Substitutions in an antibody Fv directed at a CRM domain-containing protein

Target, a CRM domain-containing protein: MLSREKKSLRQIAHHLDSVILVGDQGVTSGVELETERALKDHELIKVKISISDREARDLAAHALAATCHAEIVQRIGRVFVFYRENPKANPKLSNVKRFA

Starting Fv: VH: QVQLVQSGGEVKKPGASVKVSCKASGYTFTNFNISWVRQAPGQGLEWMGWINPNNGNTNYEQKFQGRVTMTTDTSTGTAYMELRSLTSDDTAVYYCARDYKVLRNYILSQGMGVWGQGTTVTVSS VL: DIQLTQSPDSLAVSLGERATINCKSSQSLLESKFNKNFLAWYQQKPGQPPKLLIYWADIRLSGVPDRFSGSGSGTDFTLTISSLQAEDVAVYYCQQLYSGLYTFGGGTKVDIK

Structure prediction before any mutation:
Amino acid sequence: MLSREKKSLRQIAHHLDSVILVGDQGVTSGVELETERALKDHELIKVKISISDREARDLAAHALAATCHAEIVQRIGRVFVFYRENPKANPKLSNVKRFA
Amino acid sequence: QVQLVQSGGEVKKPGASVKVSCKASGYTFTNFNISWVRQAPGQGLEWMGWINPNNGNTNYEQKFQGRVTMTTDTSTGTAYMELRSLTSDDTAVYYCARDYKVLRNYILSQGMGVWGQGTTVTVSS
Amino acid sequence: DIQLTQSPDSLAVSLGERATINCKSSQSLLESKFNKNFLAWYQQKPGQPPKLLIYWADIRLSGVPDRFSGSGSGTDFTLTISSLQAEDVAVYYCQQLYSGLYTFGGGTKVDIK
Repeated sequence: MLSREKKSLRQIAHHLDSVILVGDQGVTSGVELETERALKDHELIKVKISISDREARDLAAHALAATCHAEIVQRIGRVFVFYRENPKANPKLSNVKRFA
Repeated sequence: QVQLVQSGGEVKKPGASVKVSCKASGYTFTNFNISWVRQAPGQGLEWMGWINPNNGNTNYEQKFQGRVTMTTDTSTGTAYMELRSLTSDDTAVYYCARDYKVLRNYILSQGMGVWGQGTTVTVSS
Repeated sequence: DIQLTQSPDSLAVSLGERATINCKSSQSLLESKFNKNFLAWYQQKPGQPPKLLIYWADIRLSGVPDRFSGSGSGTDFTLTISSLQAEDVAVYYCQQLYSGLYTFGGGTKVDIK
């Protein structure tokens, strides 16, 4: 992904609330399924990871993104912005399309 | 604070065995694999194997098959590596390391971010 | 069994200059399911355990200075230190994480010229 595309996505992400919460149990099958559904519908989401170990938190973010075939476009503390394009996404649900 | 503290150095004779302990603290022990890595004096790193503390599964490097046993005690958060039939070629520093286990399988490993201080094992006649 | 060959065995670089370390794998480390190369880079200073710098070829671990970067795909990988500092004098190792039987490269010693 080009740096200019990431910048545009970060500007949109500023307005988003976190929709996925990852706790101390880490990246569970439930978290994966929720994240997959959110990416399919919204394409651009915020994931909050509350794991106390900073290294484990960062690794959980990258593991979840890899499993969901998403890119991490921004990190602000415990919040990670995930992006995965879905050309068939509903324009009323897609954060990229409805805020573009 | 995430920490791996290993047992002290040992001097062994050829043919003996050694068992090194690795006490984990500051994290949920069963969420991560433990790898064992050794380094002979002046040499590079040599991966020996890993153990999954959640289910006891192991994977050993071929060179060590039949001579190594890796175990854990989940009640104390401690990993063990036993190496049998020692020779002078086994003289090395032995490290335990937290292997970042991913949710679904061992293939999606992210590397070893937390290491023990090392245990020197000297094998001499 | 996946073999990793590092080059050079050692290098000397002036402070502030770029250091480049190569790692070549006997097999592709690209996992197509995740589009990730399962290679890690470590730094080891004398008398210390190794320190993880980079995983999946190009992802820098939190707390690692941004002068360290990883690149490459498939069989050819590079660790770059963009502006060498005195504290970067160490031996650097690559490690493959692709198979259930991990292997390390032979190491590259980095010194100040």

The site centres on a target helix running from Arg54 to Thr67, with the flanking loop residues Asp53 and His69 and a second patch around Val27 and Glu32. All structures and binding outcomes here are computed predictions, not measurements. Binder residues are marked VH or VL and numbered sequentially along each chain. Each variant is built on and compared with the baseline, the best design so far.

VL Phe34 to Ser replaces a ring resting on target Ala66 and Thr67, and VL Arg60 to Ala removes a side chain with no stable contact. Together they yield a predicted binder equivalent to the baseline and are not kept. VL Ser34 only grazes target Ala66 and His69, suggesting that the ring is dispensable here.

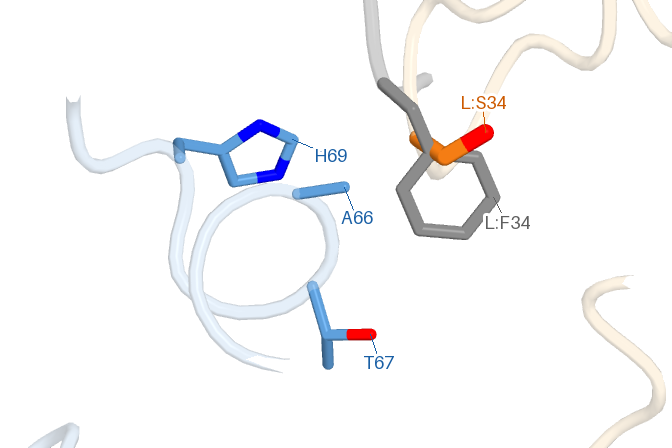
VL Phe34 (old side chain, gray) to Ser (new, orange), beside target Ala66, Thr67 and His69 (blue). The close-ups each come from a single predicted structure, whose polar contacts are dashed; the text goes by what most predictions agree on, which may be fewer bonds.

Here VH Tyr100 to Phe and VH Gln110 to Phe are examined. Both original residues lie against target Leu59; the tyrosine hydrogen-bonds to target Glu55, and the glutamine to the Leu59 backbone. Predicted binding is enhanced, and this variant becomes the baseline. VH Phe100 meets target Glu55 and Leu59, VH Phe110 covers target Leu59 and Ala63, and VH Leu108 also reaches that alanine. Burying more of the nonpolar helix face probably outweighs the lost hydrogen bonds.

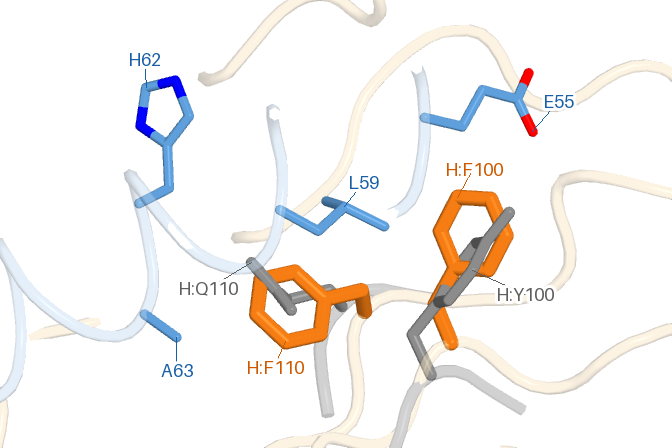
VH Gln110 to Phe and Tyr100 to Phe, with target Glu55, Leu59, His62 and Ala63.

VL Phe34 to Gln and VL Ile59 to Gly alter residues touching target Ala66 and Thr67, and target His62, respectively. Computed binding is reduced, and the baseline stands. No reliable pose emerges, so lost nonpolar packing is only a tentative explanation.

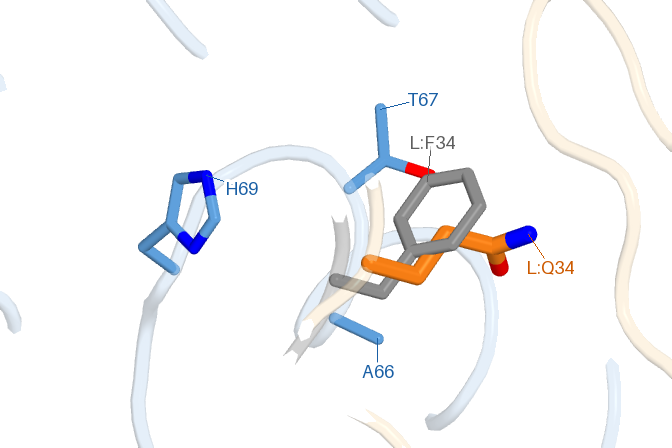
VL Phe34 to Gln, overlaid on the baseline pose, with target Ala66, Thr67 and His69.

VH Phe110 to Tyr adds a hydroxyl to the ring on target Leu59 and Ala63, while VH Gly113 to Pro replaces a residue skimming target Glu55. The pair yields a looser predicted binder and is dropped. The pose is uncertain, but either a buried hydroxyl or a constrained backbone could be responsible.

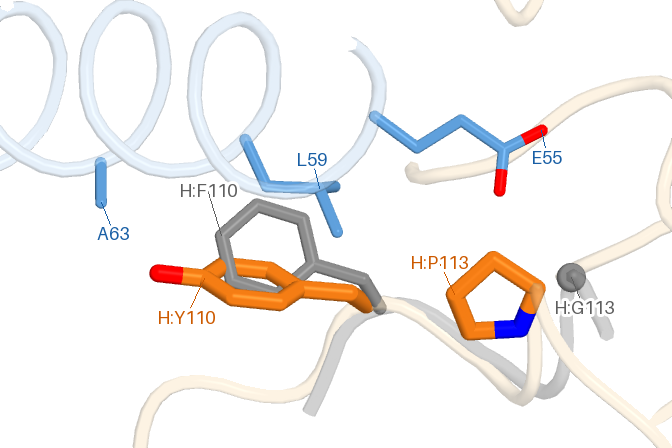
VH Phe110 to Tyr and Gly113 to Pro, with target Glu55, Leu59 and Ala63.

VH Phe110 to Leu, over target Leu59 and Ala63, is examined with VL Phe34 to Tyr, over target Ala66 and Thr67. Modelled binding is greatly diminished, and neither is kept. The complex cannot be placed with confidence; leucine may cover the helix less fully, though the added hydroxyl could also contribute.

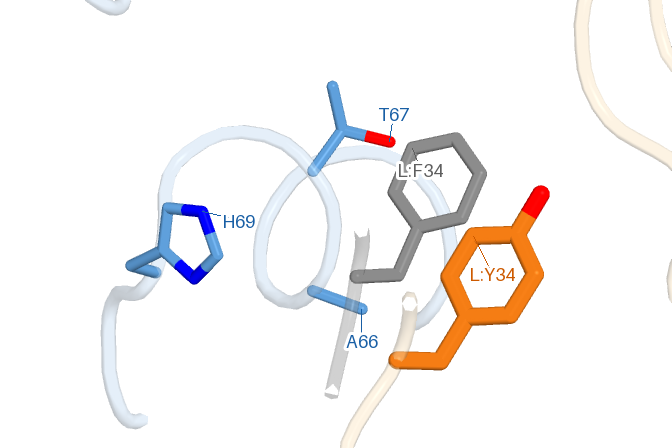
VL Phe34 to Tyr, with target Ala66, Thr67 and His69.

VH Gly113 to Ser, at the edge of target Glu55, accompanies VL Trp56 to Tyr, where the indole lies on target His62 and Ala66. Predicted binding is sharply reduced, leaving the baseline in place. No dependable contacts are available, but a smaller ring might span those residues poorly, or serine might crowd the loop.

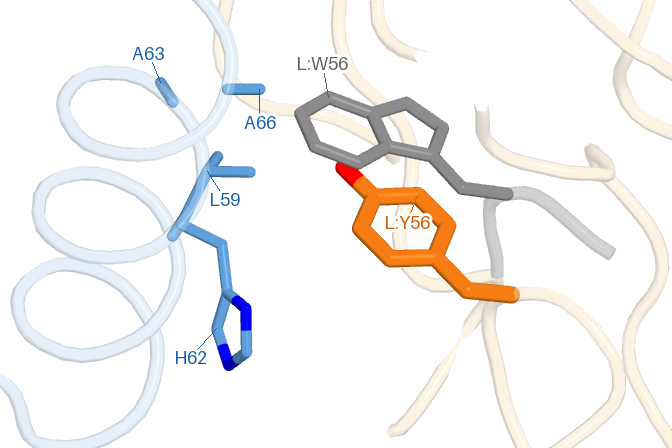
VL Trp56 to Tyr, with target Leu59, His62, Ala63 and Ala66.

VL Phe34 to Val shrinks the side chain on target Ala66 and Thr67, and VL Tyr55 to Phe removes the hydroxyl from a framework ring on target Leu59 and His62. They yield a much tighter predicted binder, the new baseline. VL Val34 retains target Ala66, VL Phe55 keeps the same partners, and VL Ser62 loses its hydrogen bond to target Arg54. These contacts do not explain the gain, although a less polar ring may be easier to bury against leucine.

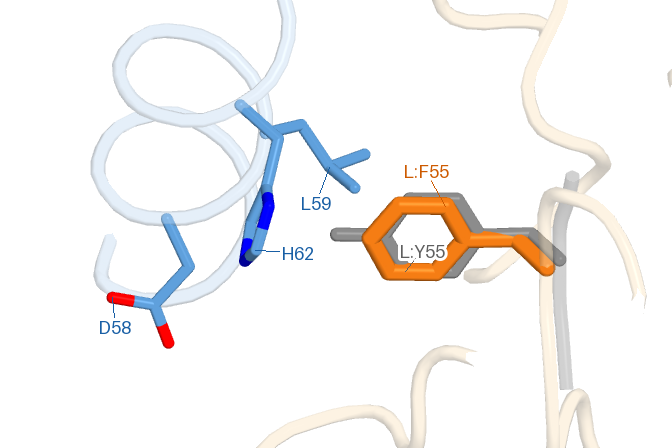
VL Tyr55 to Phe, with target Asp58, Leu59 and His62.

Here VH Phe100 to Tyr, Tyr106 to Leu and Gly113 to Ala are examined, at positions touching target Leu59, Thr67 and, faintly, Glu55, respectively. Computed binding is essentially unaffected, so the baseline stays. VH Tyr100 holds target Leu59 and VH Ala113 settles against target Glu55, but VH Leu106 disengages and VL Ser62 loses a hydrogen bond to target Asp58. Gains and losses may cancel.

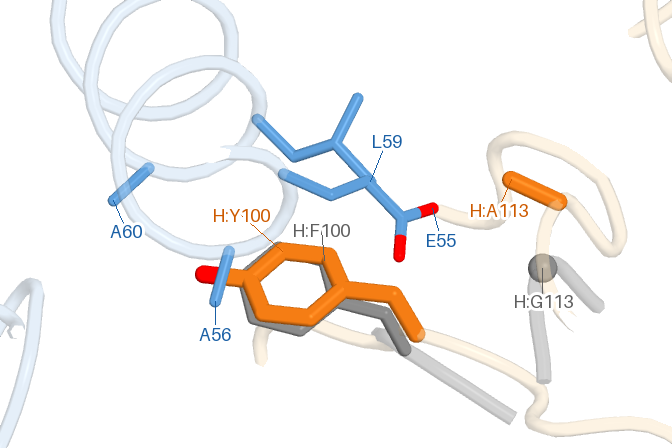
VH Phe100 to Tyr and Gly113 to Ala, with target Glu55, Ala56, Leu59 and Ala60.

VH Phe100 to Tyr, on target Leu59, is paired with VL Ser62 to Gln, where serine hydrogen-bonds to target Asp58 and Arg75. Predicted binding is about unchanged, and neither is adopted. The tyrosine keeps its leucine contact, the glutamine leans on target Arg54 and Arg75, and VH Val102 leaves target Ala63. New packing plausibly offsets the lost hydrogen bonds.

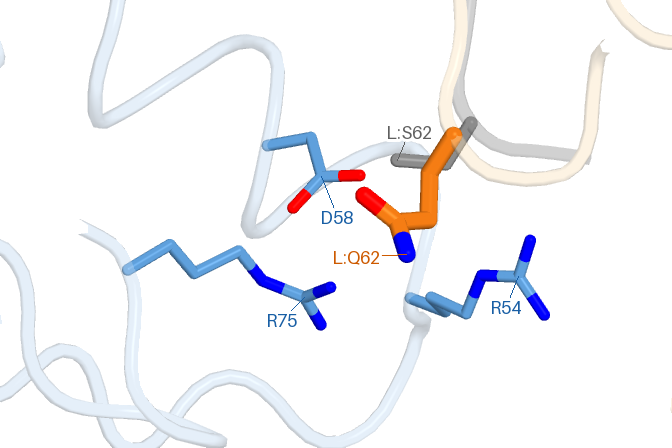
VL Ser62 to Gln, with target Arg54, Asp58 and Arg75.

VH Arg98 to Phe replaces a residue salt-bridged to target Asp53 and Glu55, and VL Ile59 to Val shortens one on target His62. This yields a far looser predicted binder, which is discarded. VL Val59 still meets the histidine, whereas VH Phe98 finds no lasting partner and VH Phe32 leaves target Ala56. Lost charge pairing is the likelier cause, though it is not isolated.

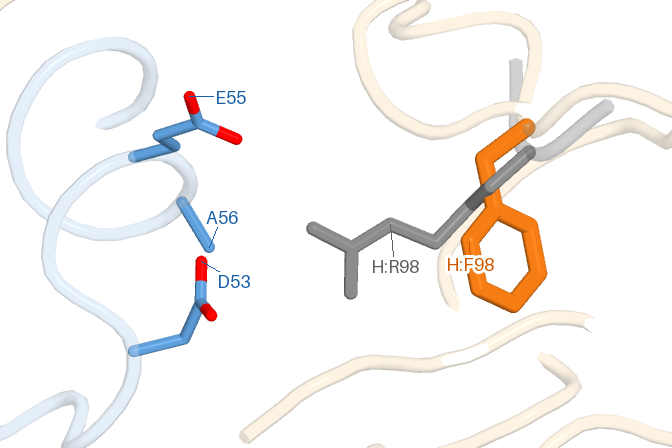
VH Arg98 to Phe, with target Asp53, Glu55 and Ala56.

VH Tyr27 to Gln, VH Phe100 to Tyr and VL Val34 to Phe are examined together. The outgoing residues respectively brush target Asp53, rest on Leu59 and rest on Ala66. Modelled binding is enhanced, and all three enter the baseline. VH Gln27 makes no stable contact, VH Tyr100 covers target Ala56 and Leu59, and VL Phe34 meets target Thr67. Hydrogen bonds form from VH Tyr106 to target Glu32 and from VL Ser62 to target Arg54, while VH Val102 leaves target Ala63. The gain may reflect a general resettling of the interface.

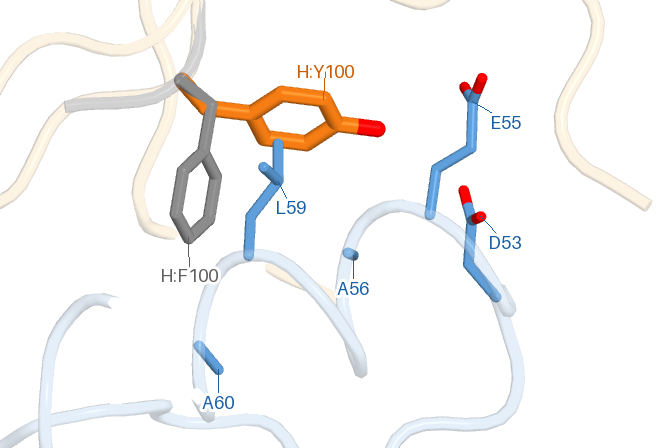
VH Phe100 to Tyr, with target Asp53, Glu55, Ala56, Leu59 and Ala60.

VH Asn31 to Gly removes a side chain hydrogen-bonded to the target Gln25 backbone, and VH Phe110 to Gln replaces the ring on target Leu59 and Ala63. Predicted binding is greatly reduced, and the baseline holds. VH Gln110 touches target Leu59 and bonds to its backbone but misses Ala63, while VH Gly31 disengages. Polar links to target Asp53, Glu32 and Arg54 also disappear, suggesting that one or both replaced residues help seat the whole Fv.

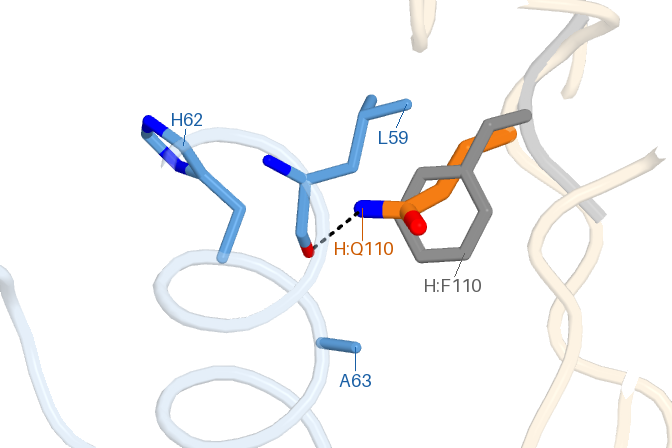
VH Phe110 to Gln, with target Leu59, His62 and Ala63.

VH Phe29 to Gly, at a position without stable target contact, joins VH Asn31 to Ser, at the bond to target Gln25, and VL Leu61 to Asp, against target Glu55. They yield a much looser predicted binder and are set aside. With no trustworthy pose, repulsion between the acids, a destabilized CDR-H1 and a lost hydrogen bond all remain possible causes.

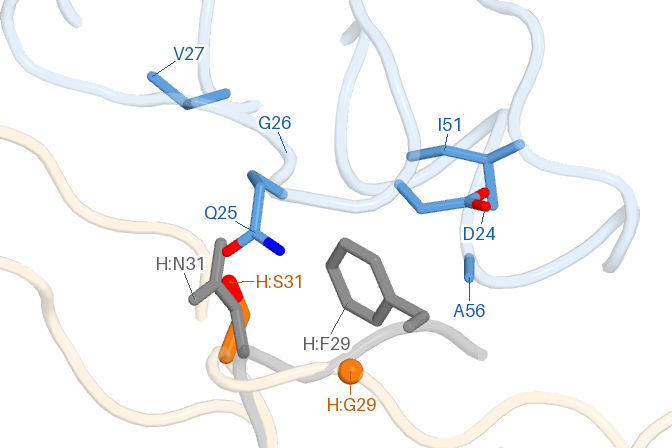
VH Asn31 to Ser and Phe29 to Gly, overlaid on the baseline pose, with target Asp24, Gln25, Gly26 and Val27.

Here VH Gly113 to Thr and VL Lys36 to Arg are examined, at positions lightly touching target Glu55 and Ala66, respectively. Computed binding is strongly diminished, and neither is retained. VH Thr113 presses on target Glu55 and Leu59, while VL Arg36 has no persistent partner. VH Tyr100 loses its packing with target Ala56, as does VH Tyr106 with target Glu32, so the branched threonine may displace CDR-H3.

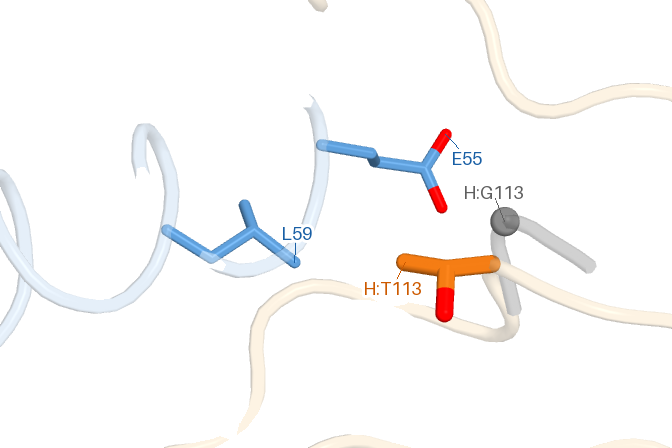
VH Gly113 to Thr, with target Glu55 and Leu59.

VH Leu103 to Gly, Arg104 to Lys and Tyr106 to Leu alter the middle of CDR-H3. The original leucine has no stable contact, the arginine lies along target Thr28 and Ser29 and salt-bridges Glu32, and the tyrosine hydrogen-bonds to target Glu32 while resting on it and Thr67. Predicted binding is reduced, and the baseline remains. VH Lys104 disengages, VH Gly103 merely skims target Val27, and VH Leu106 grazes target Glu32 and Thr67, although VL Phe34 gains target Ala66. A weaker hold around target Glu32 is the probable cause.

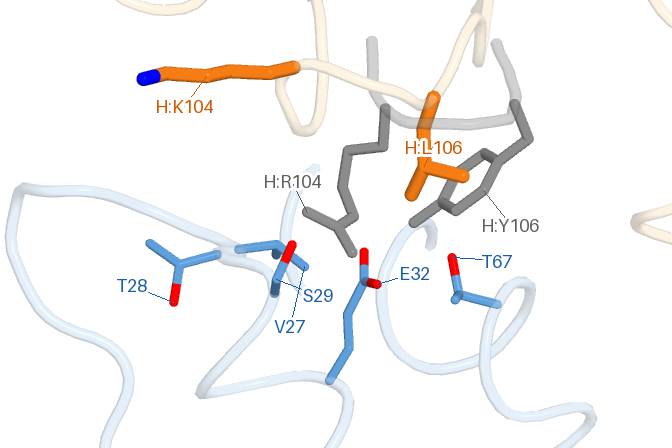
VH Tyr106 to Leu and Arg104 to Lys, with target Val27, Thr28, Ser29, Glu32 and Thr67.

The best design overall differs from the start by VH Tyr27 to Gln, VH Gln110 to Phe and VL Tyr55 to Phe. Its interface is confidently modelled, and its predicted binding is far better than that of the starting Fv.

Final Fv: VH: QVQLVQSGGEVKKPGASVKVSCKASGQTFTNFNISWVRQAPGQGLEWMGWINPNNGNTNYEQKFQGRVTMTTDTSTGTAYMELRSLTSDDTAVYYCARDYKVLRNYILSFGMGVWGQGTTVTVSS VL: DIQLTQSPDSLAVSLGERATINCKSSQSLLESKFNKNFLAWYQQKPGQPPKLLIFWADIRLSGVPDRFSGSGSGTDFTLTISSLQAEDVAVYYCQQLYSGLYTFGGGTKVDIK

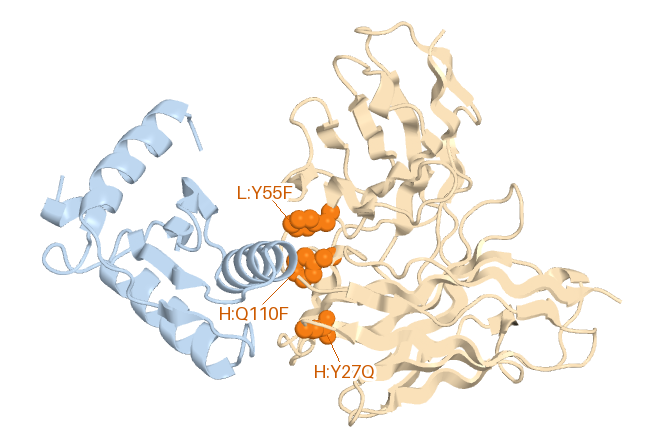
The final complex, with the target pale blue, the binder pale orange and side chains that differ from the start as orange spheres.

For this target, the predictions favor nonpolar cover of the helix face formed by Leu59, His62, Ala63 and Ala66, supplied by VH Phe110 and VL Phe55, Trp56 and Ile59. VH position 100 accepts Phe or Tyr, and VL position 34 accepts Phe or Val. Around this core they favor polar partners: VH Arg98 for target Asp53, VH Arg104 and Tyr106 for target Glu32, and VH Asn31 for the target Gln25 backbone. VH position 113 fares best as Gly or Ala.

The predictions disfavor smaller or more polar residues at VH 110, trimming VL Trp56 or Ile59, replacing the CDR-H3 arginines, exceeding alanine's size at VH 113, and placing an acid beside target Glu55. Because every variant combines substitutions, each single-position preference remains an inference.